# Designing a minibinder for an HU domain-containing protein

The target is an HU domain-containing protein from Eubacteriales.

Target sequence: MRLQIYMSPMLSERLCKEALDKQMKPCELADQILKDHFGIREDKEDYQKALHNLIEEIDQFLKDDEKVKKVGGTFTLLDFESFRSIGTPAVRSAVGRGIAKYFKERKDVEYCRDANGEICRTRSRHAAIYKIRQD

Starting binder sequence: MTEEEIKKVKELAGKRYEAIKDKEDEDLTDEEWVFLAGYALAVFGKDKVTEELGFQDEEDFNALKDESENSLTKEELEIFKKAFKEYQ

Structure prediction before any mutation:
Amino acid sequence: MRLQIYMSPMLSERLCKEALDKQMKPCELADQILKDHFGIREDKEDYQKALHNLIEEIDQFLKDDEKVKKVGGTFTLLDFESFRSIGTPAVRSAVGRGIAKYFKERKDVEYCRDANGEICRTRSRHAAIYKIRQD
Amino acid sequence: MTEEEIKKVKELAGKRYEAIKDKEDEDLTDEEWVFLAGYALAVFGKDKVTEELGFQDEEDFNALKDESENSLTKEELEIFKKAFKEYQ
Repeated sequence: MRLQIYMSPMLSERLCKEALDKQMKPCELADQILKDHFGIREDKEDYQKALHNLIEEIDQFLKDDEKVKKVGGTFTLLDFESFRSIGTPAVRSAVGRGIAKYFKERKDVEYCRDANGEICRTRSRHAAIYKIRQD
Repeated sequence: MTEEEIKKVKELAGKRYEAIKDKEDEDLTDEEWVFLAGYALAVFGKDKVTEELGFQDEEDFNALKDESENSLTKEELEIFKKAFKEYQ
């Protein structure tokens, strides 16, 4: 999530200097400082945890024949709470890449493609549509 | 993008792309990742970015455009400018 805040010139200057010394972006350092202040601890494995939860949710969905039939054999990642709840763009992108690798190993799910070979996408968000293969 | 525009991107950015494309996700810096995604979008197109980098919807593509302003140099932004515009 992107958040805009106003900083005094002195605060901004000190944040940028410390970020440079630590070889980080100012926004990354600010995020770390705020998390430390509020006692929020995030594992370096936030991506791994998010990916695991999403895979588990997808696997449960794919085993439920009634739910699969109800949606007509297609889905998007936005259909799953584990994907929608990812608030950090970098984590979301890494999860998407992990899912792409996961689905390459499966034989039962593929991208839904149109007559031109292009990936089908929803109208509202242009989300990539997956098709469940019936073999 | 036209074949000439794609050729220009490859000419200007291709060496850096080849140097980073095979890095593991954990070895890529944020700047390298943004560059990789920008190059893939410009040269290979939206579907390839979805297939290989996991971009699912317009939120992911808009985030790439926004992050590129923070992560890429002015020269890099100019190289990928048209690709980022085509997904608006």

All structures here are computed rather than measured, and each effect comes from comparing predicted interfaces.

## Helices 3 and 4

What happens with isoleucine in place of Asp47 and phenylalanine in place of Glu51, both in the binder's helix 3?

Prediction: Affinity falls sharply, and the binder cannot be placed reliably. Asp47 and Glu51 form salt bridges with the target's Arg121 and Arg113, respectively. Hydrophobic replacements cannot supply these, though either mutation could be responsible. The starting design stays.

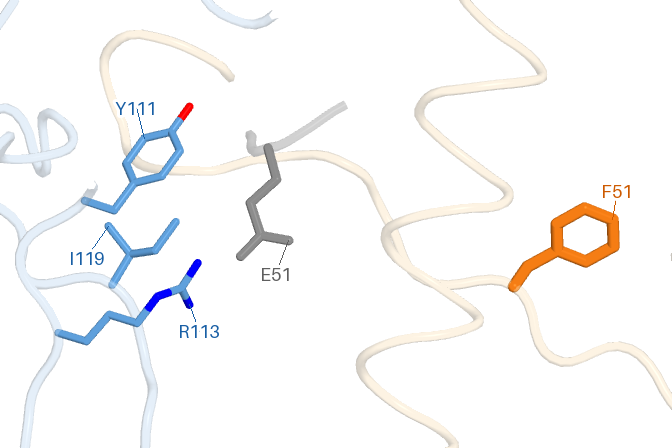
Phenylalanine in place of Glu51, overlaid on the earlier pose near target Tyr111, Arg113 and Ile119, with the old side chain gray, the new one orange and the target blue. In every panel, a dashed line is a polar contact in that particular model; a bond that most other predictions lack is treated as absent in the text.

What about leucine in place of Asp60, in helix 4?

Prediction: Affinity drops steeply, leaving the binding mode uncertain. Asp60 lies against the target's Arg92 and pairs with its charge. Leucine is similar in size but neutral, so the missing salt bridge is a likely cause.

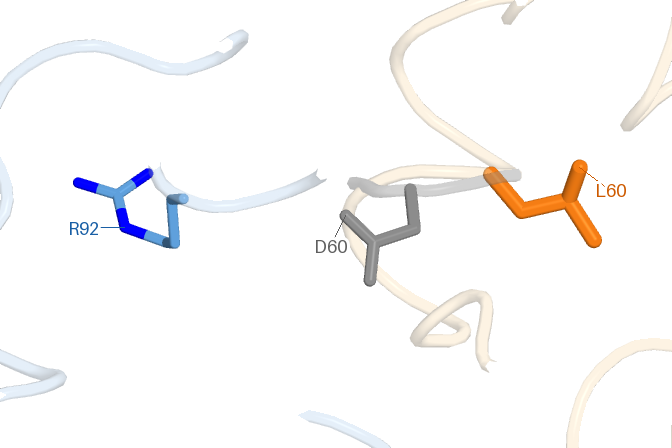
Leucine in place of Asp60, beside target Arg92.

Suppose we put glutamate in place of Thr50, in helix 3, and glutamate in place of Asp60?

Prediction: There is a large fall in affinity, with no dependable pose. Thr50 nestles against the target's Tyr111 and Ile119 and hydrogen-bonds to Arg121. Glutamate may be too long there, and at position 60 it keeps the charge but alters the reach. We cannot separate the effects.

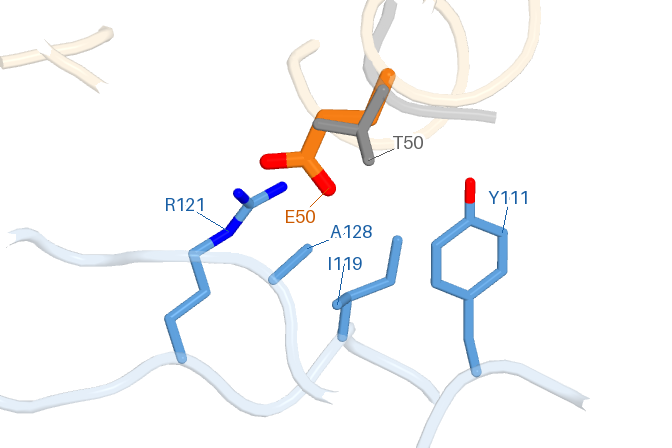
Glutamate in place of Thr50, overlaid on the earlier pose near target Tyr111, Ile119, Arg121 and Ala128.

How does asparagine in place of Thr50 fare alone?

Prediction: Affinity again falls far, and the placement is unreliable. Asparagine can hydrogen-bond but lacks threonine's methyl group and compact branching, which suggests that shape matters beside the target's Tyr111 and Ile119.

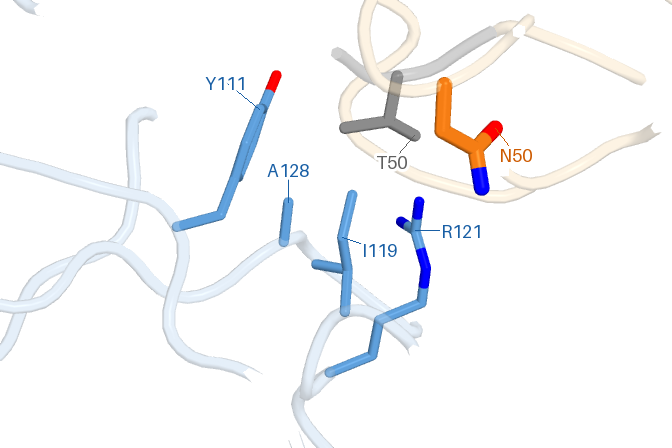
Asparagine in place of Thr50, near target Tyr111, Ile119, Arg121 and Ala128.

## Helix 2 and the loops

What does tyrosine in place of Asp30, in helix 2, do?

Prediction: Affinity is essentially unchanged. Asp30 only grazes the target's Lys25, and tyrosine finds no lasting partner, so this position seems peripheral. Aspartate stays.

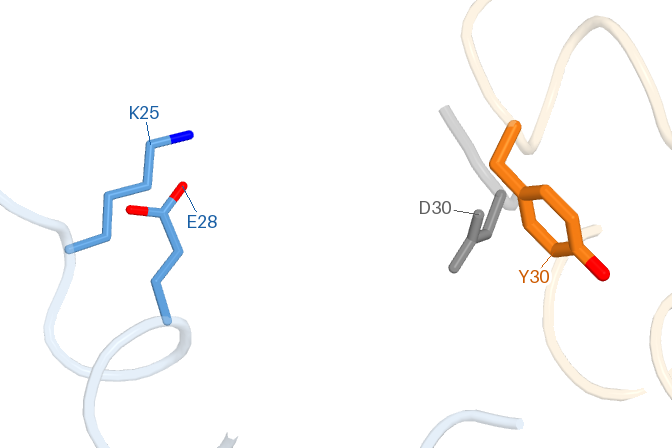
Tyrosine in place of Asp30, near target Lys25 and Glu28.

Now consider tryptophan in place of Lys46, in helix 3, and tryptophan in place of Asp57, in the following loop. What happens?

Prediction: Affinity falls heavily, and no trustworthy pose emerges. Removing Lys46 could ease repulsion from the target's Arg121, but removing Asp57 sacrifices salt bridges to Arg92 and Arg125. Either bulky ring might also crowd the interface.

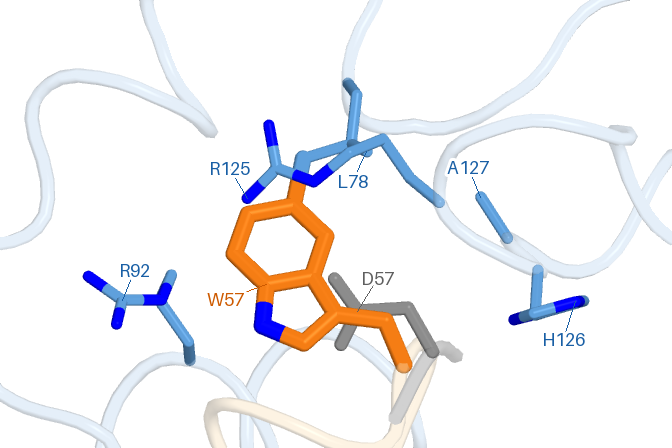
Tryptophan in place of Asp57, near target Leu78, Arg92, Arg125, His126 and Ala127.

What if we use lysine in place of Asp25, in the loop before helix 2, and lysine in place of Glu51?

Prediction: The fall in affinity is large, and the binder's position becomes uncertain. Asp25 pairs with the target's Arg97 and Lys101, and Glu51 with Arg113. Reversing these charges probably turns attraction into repulsion.

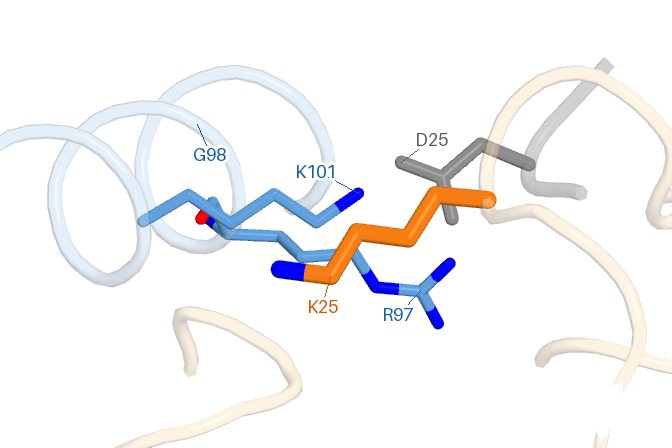
Lysine in place of Asp25, overlaid on the earlier pose near target Arg97, Gly98 and Lys101.

And tyrosine in place of Asp47, with isoleucine in place of Gln56 in the loop after helix 3?

Prediction: Affinity drops sharply, without a credible pose. Tyrosine cannot reproduce Asp47's salt bridge to the target's Arg121. Gln56 rests against the target's Leu77 and Phe83 and hydrogen-bonds to Tyr130, a bond isoleucine's side chain cannot make. Either loss could matter.

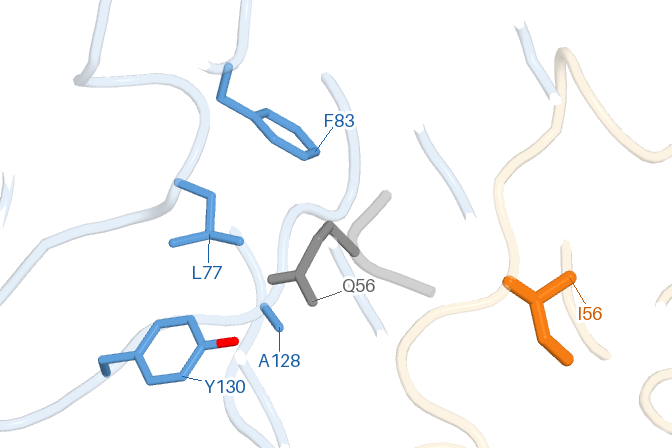
Isoleucine in place of Gln56, overlaid on the earlier pose near target Leu77, Phe83, Ala128 and Tyr130.

What follows from leucine in place of Asp25 and asparagine in place of Gln56?

Prediction: Affinity rises, and this variant becomes the best design so far. Leu25 gives up the salt bridges but still lies along the target's Arg97. The shorter Asn56 keeps its backbone hydrogen bonds to the target's Arg121 and Ala128 while losing Leu77, Phe83 and Tyr130. Elsewhere, binder Phe55 meets target Ser93, and binder Asp57 loses its bridge to Arg125. These contacts do not readily explain the gain.

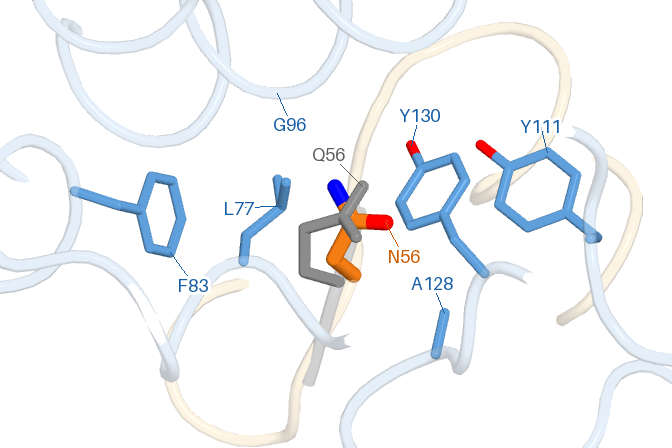
Asparagine in place of Gln56, near target Leu77, Phe83, Gly96, Tyr111, Ala128 and Tyr130.

## Helix 4 and its neighbours

How does aspartate in place of Glu58, at the start of helix 4, compare?

Prediction: Affinity holds about level. The shorter acid keeps the hydrogen bonds to the target's Arg125 backbone and His126, and adds close contact with His126. Either length seems acceptable, and Glu58 stays.

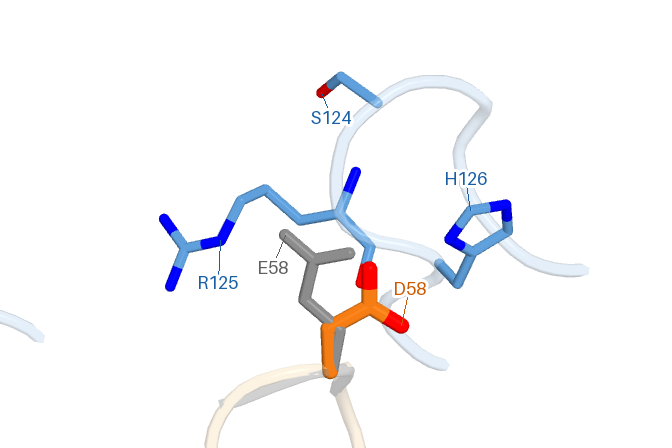
Aspartate in place of Glu58, beside target Ser124, Arg125 and His126.

What about asparagine in place of Asp47, with leucine in place of Ala63 in helix 4?

Prediction: Affinity falls. Asn47 still touches the target's Glu118 and Ile119 and adds a hydrogen bond to Glu118, but the Arg121 salt bridge disappears. Leu63 makes fuller contact with the target's Pro89. The lost charge is a plausible cause, although leucine may contribute.

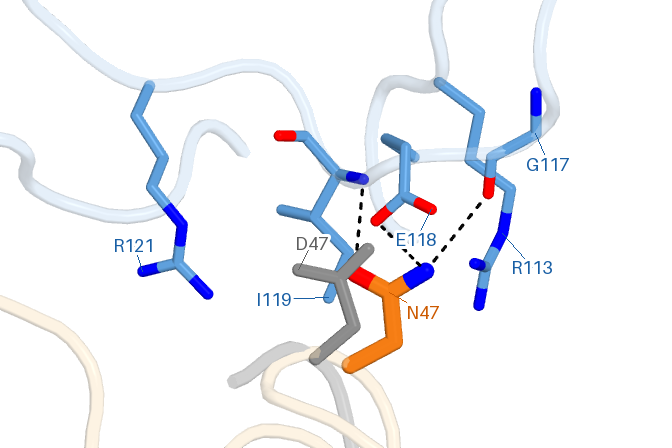
Asparagine in place of Asp47, near target Arg113, Gly117, Glu118, Ile119 and Arg121.

What does glutamate in place of Asn56 bring?

Prediction: It brings a fall in affinity. Glutamate reaches the target's Leu77, Phe83 and Tyr130, as glutamine did, though the backbone bond to Arg121 goes. Holding a charge among these largely nonpolar side chains may cost more than the contacts return.

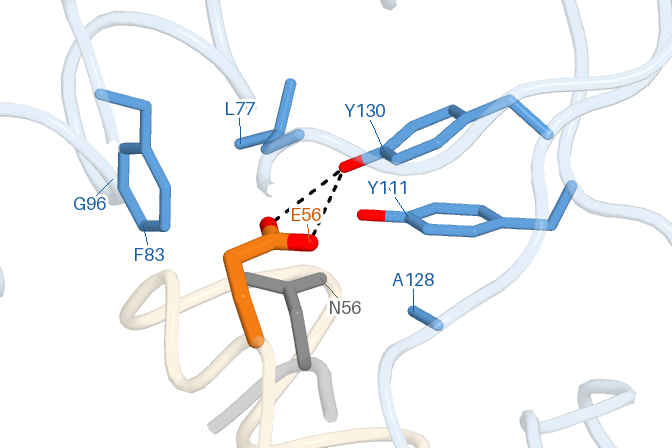
Glutamate in place of Asn56, near target Leu77, Phe83, Gly96, Tyr111, Ala128 and Tyr130.

Suppose we combine isoleucine in place of Glu26, in the loop before helix 2, with aspartate in place of Glu58?

Prediction: Affinity rises, and both mutations are carried forward. Glu26 had no consistent partner, whereas isoleucine settles against the target's Asp43, Lys44, Tyr47 and Val91. Binder Trp33 also gains contact with Pro89 and a hydrogen bond to Ser93. Asp58 behaves as it did alone, when it made little difference, so Ile26 probably drives the gain.

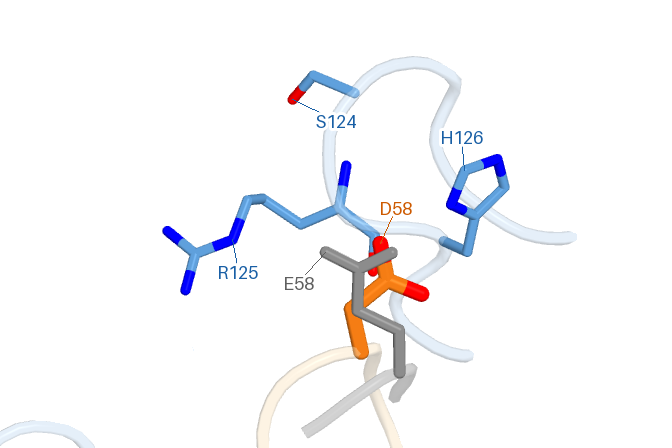
Aspartate in place of Glu58, near target Ser124, Arg125 and His126.

What happens with isoleucine in place of Asn56 and methionine in place of Glu59, in helix 4?

Prediction: Affinity falls steeply, and the binder shifts. The backbone bond from position 56 to the target's Ala128 disappears, as does Glu59's salt bridge to Arg92. Both new residues merely brush Arg125, suggesting that this stretch needs its polar anchors.

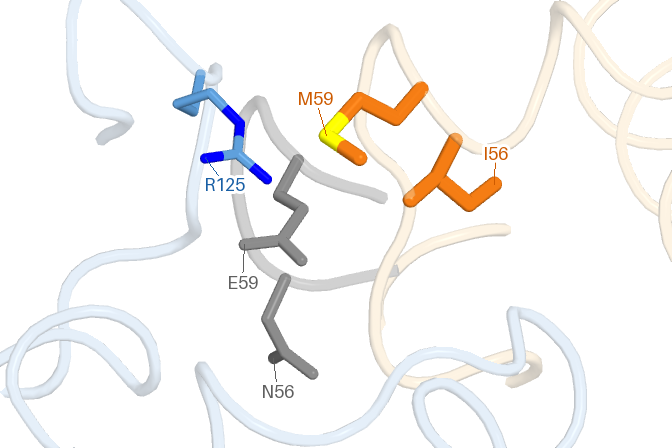
Isoleucine in place of Asn56 and methionine in place of Glu59, near target Arg125, with the old binder overlaid on the new pose.

And aspartate in place of Glu51, with leucine in place of Asp58?

Prediction: Affinity declines. The shorter Asp51 trades the target's Arg113 for Lys104 and loses touch with Ile119. Leu58 keeps the backbone bond to Arg125 but cannot hydrogen-bond to His126 through its side chain. Either mutation could account for the decline.

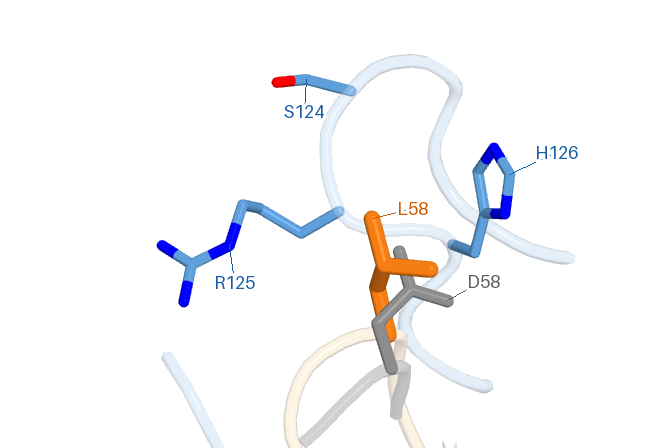
Leucine in place of Asp58, beside target Ser124, Arg125 and His126.

How does arginine in place of Ala63 fare?

Prediction: Affinity goes down. Arginine touches the target's Pro89, as alanine does, but binder Trp33 loses its Ala90 contact and Ser93 hydrogen bond. A long, positive side chain near the target's Arg92 may unsettle this area.

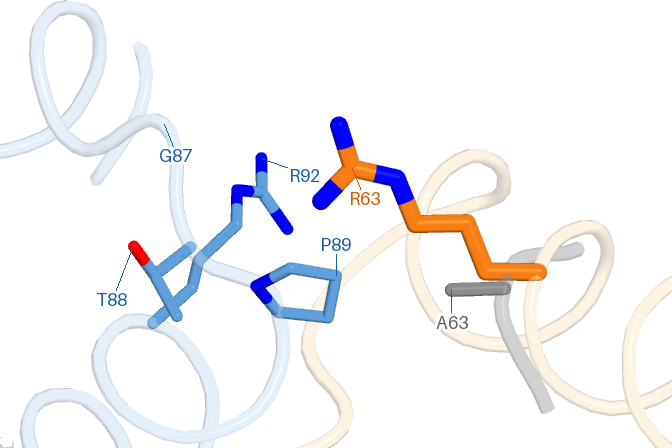
Arginine in place of Ala63, near target Gly87, Thr88, Pro89 and Arg92.

## The loops and helix 3

What about tyrosine in place of Ile26?

Prediction: Affinity rises, making this the best design so far. Tyrosine keeps the target's Asp43, Lys44 and Tyr47 but loses Val91, while the backbone of binder Leu28 gains a hydrogen bond to Arg41. A broad ring with a polar tip may suit this partly charged patch.

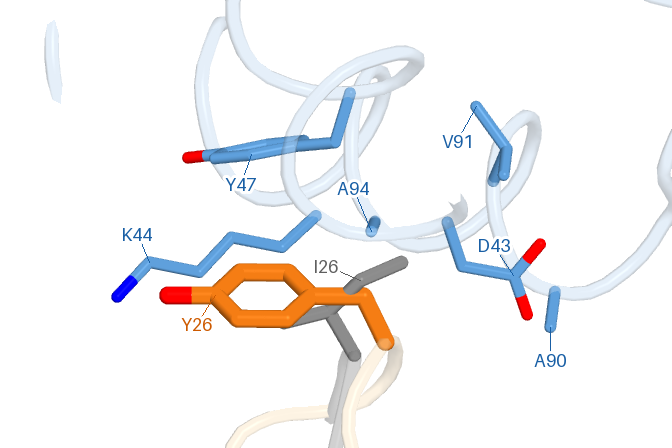
Tyrosine in place of Ile26, near target Asp43, Lys44, Tyr47, Ala90, Val91 and Ala94.

What if we put glutamine in place of Asn56, the residue this position started with?

Prediction: Affinity climbs, and glutamine is kept. It reaches the target's Leu77 and Phe83 and hydrogen-bonds to Tyr111, apparently offering glutamate's length without its charge. Binder Asp57 regains its Arg125 salt bridge, although Leu28's bond to Arg41 goes. This hints that Leu25 drove the earlier gain it shared with Asn56.

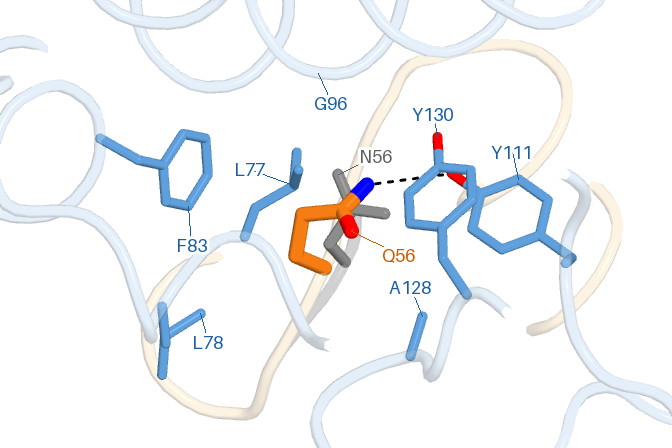
Glutamine in place of Asn56, near target Leu77, Leu78, Phe83, Gly96, Tyr111, Ala128 and Tyr130.

What comes of isoleucine in place of Tyr26, with tyrosine in place of Leu53 in helix 3?

Prediction: Affinity falls, so neither is kept. Ile26 touches the target's Asp43 and Tyr47 but loses Lys44, and Tyr53 only preserves the backbone bond to Ser93. This fits the earlier preference for tyrosine at 26, though Tyr53 may share responsibility.

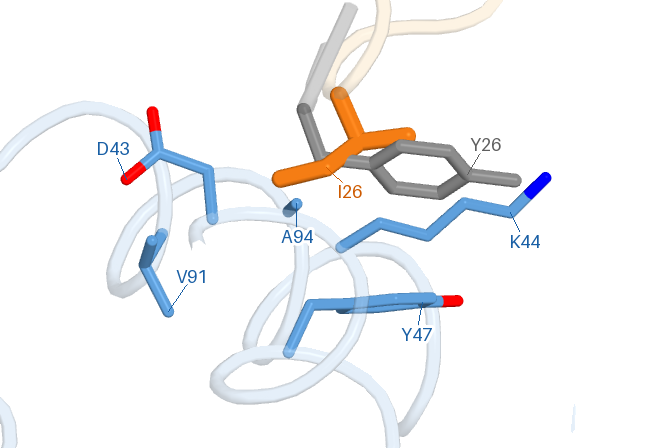
Isoleucine in place of Tyr26, near target Asp43, Lys44, Tyr47, Val91 and Ala94.

## The whole interface

The best design overall has leucine in place of Asp25, tyrosine in place of Glu26 and aspartate in place of Glu58. Its predicted affinity is far above the starting design's, and its interface is modelled with confidence.

Final binder sequence: MTEEEIKKVKELAGKRYEAIKDKELYDLTDEEWVFLAGYALAVFGKDKVTEELGFQDDEDFNALKDESENSLTKEELEIFKKAFKEYQ

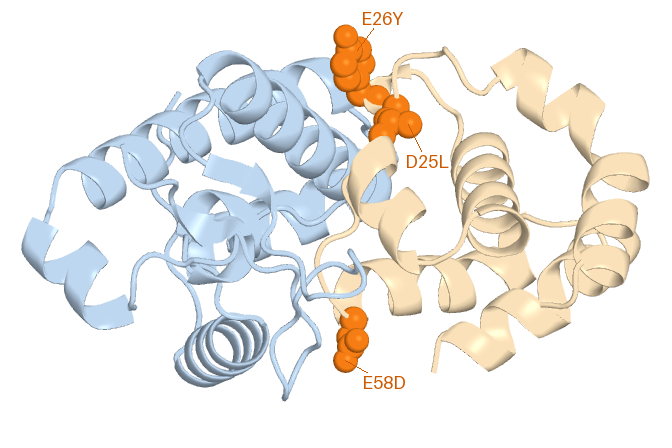
The final complex, with the target pale blue, the binder pale orange and side chains that differ from the start as orange spheres.

The predictions favor a binder that meets this target's arginines with acids: Asp47 for Arg121, Glu51 for Arg113, and Asp57, Glu59 and Asp60 for Arg92 and Arg125. Of these, only Asp60 was changed alone, so its evidence is the clearest. Position 58 accepts either acid beside the target's His126.

They also favor compact threonine at 50, against the target's Tyr111 and Ile119, and long, neutral glutamine at 56, reaching Leu77 and Phe83. Leu25, Tyr26 and the unvaried Trp33 supply hydrophobic and aromatic contact along the target's helices, while position 63 does best as alanine. They weigh against neutralizing or reversing the acids in helices 3 and 4, placing a charge at 56, or adding bulk at 50 or 63.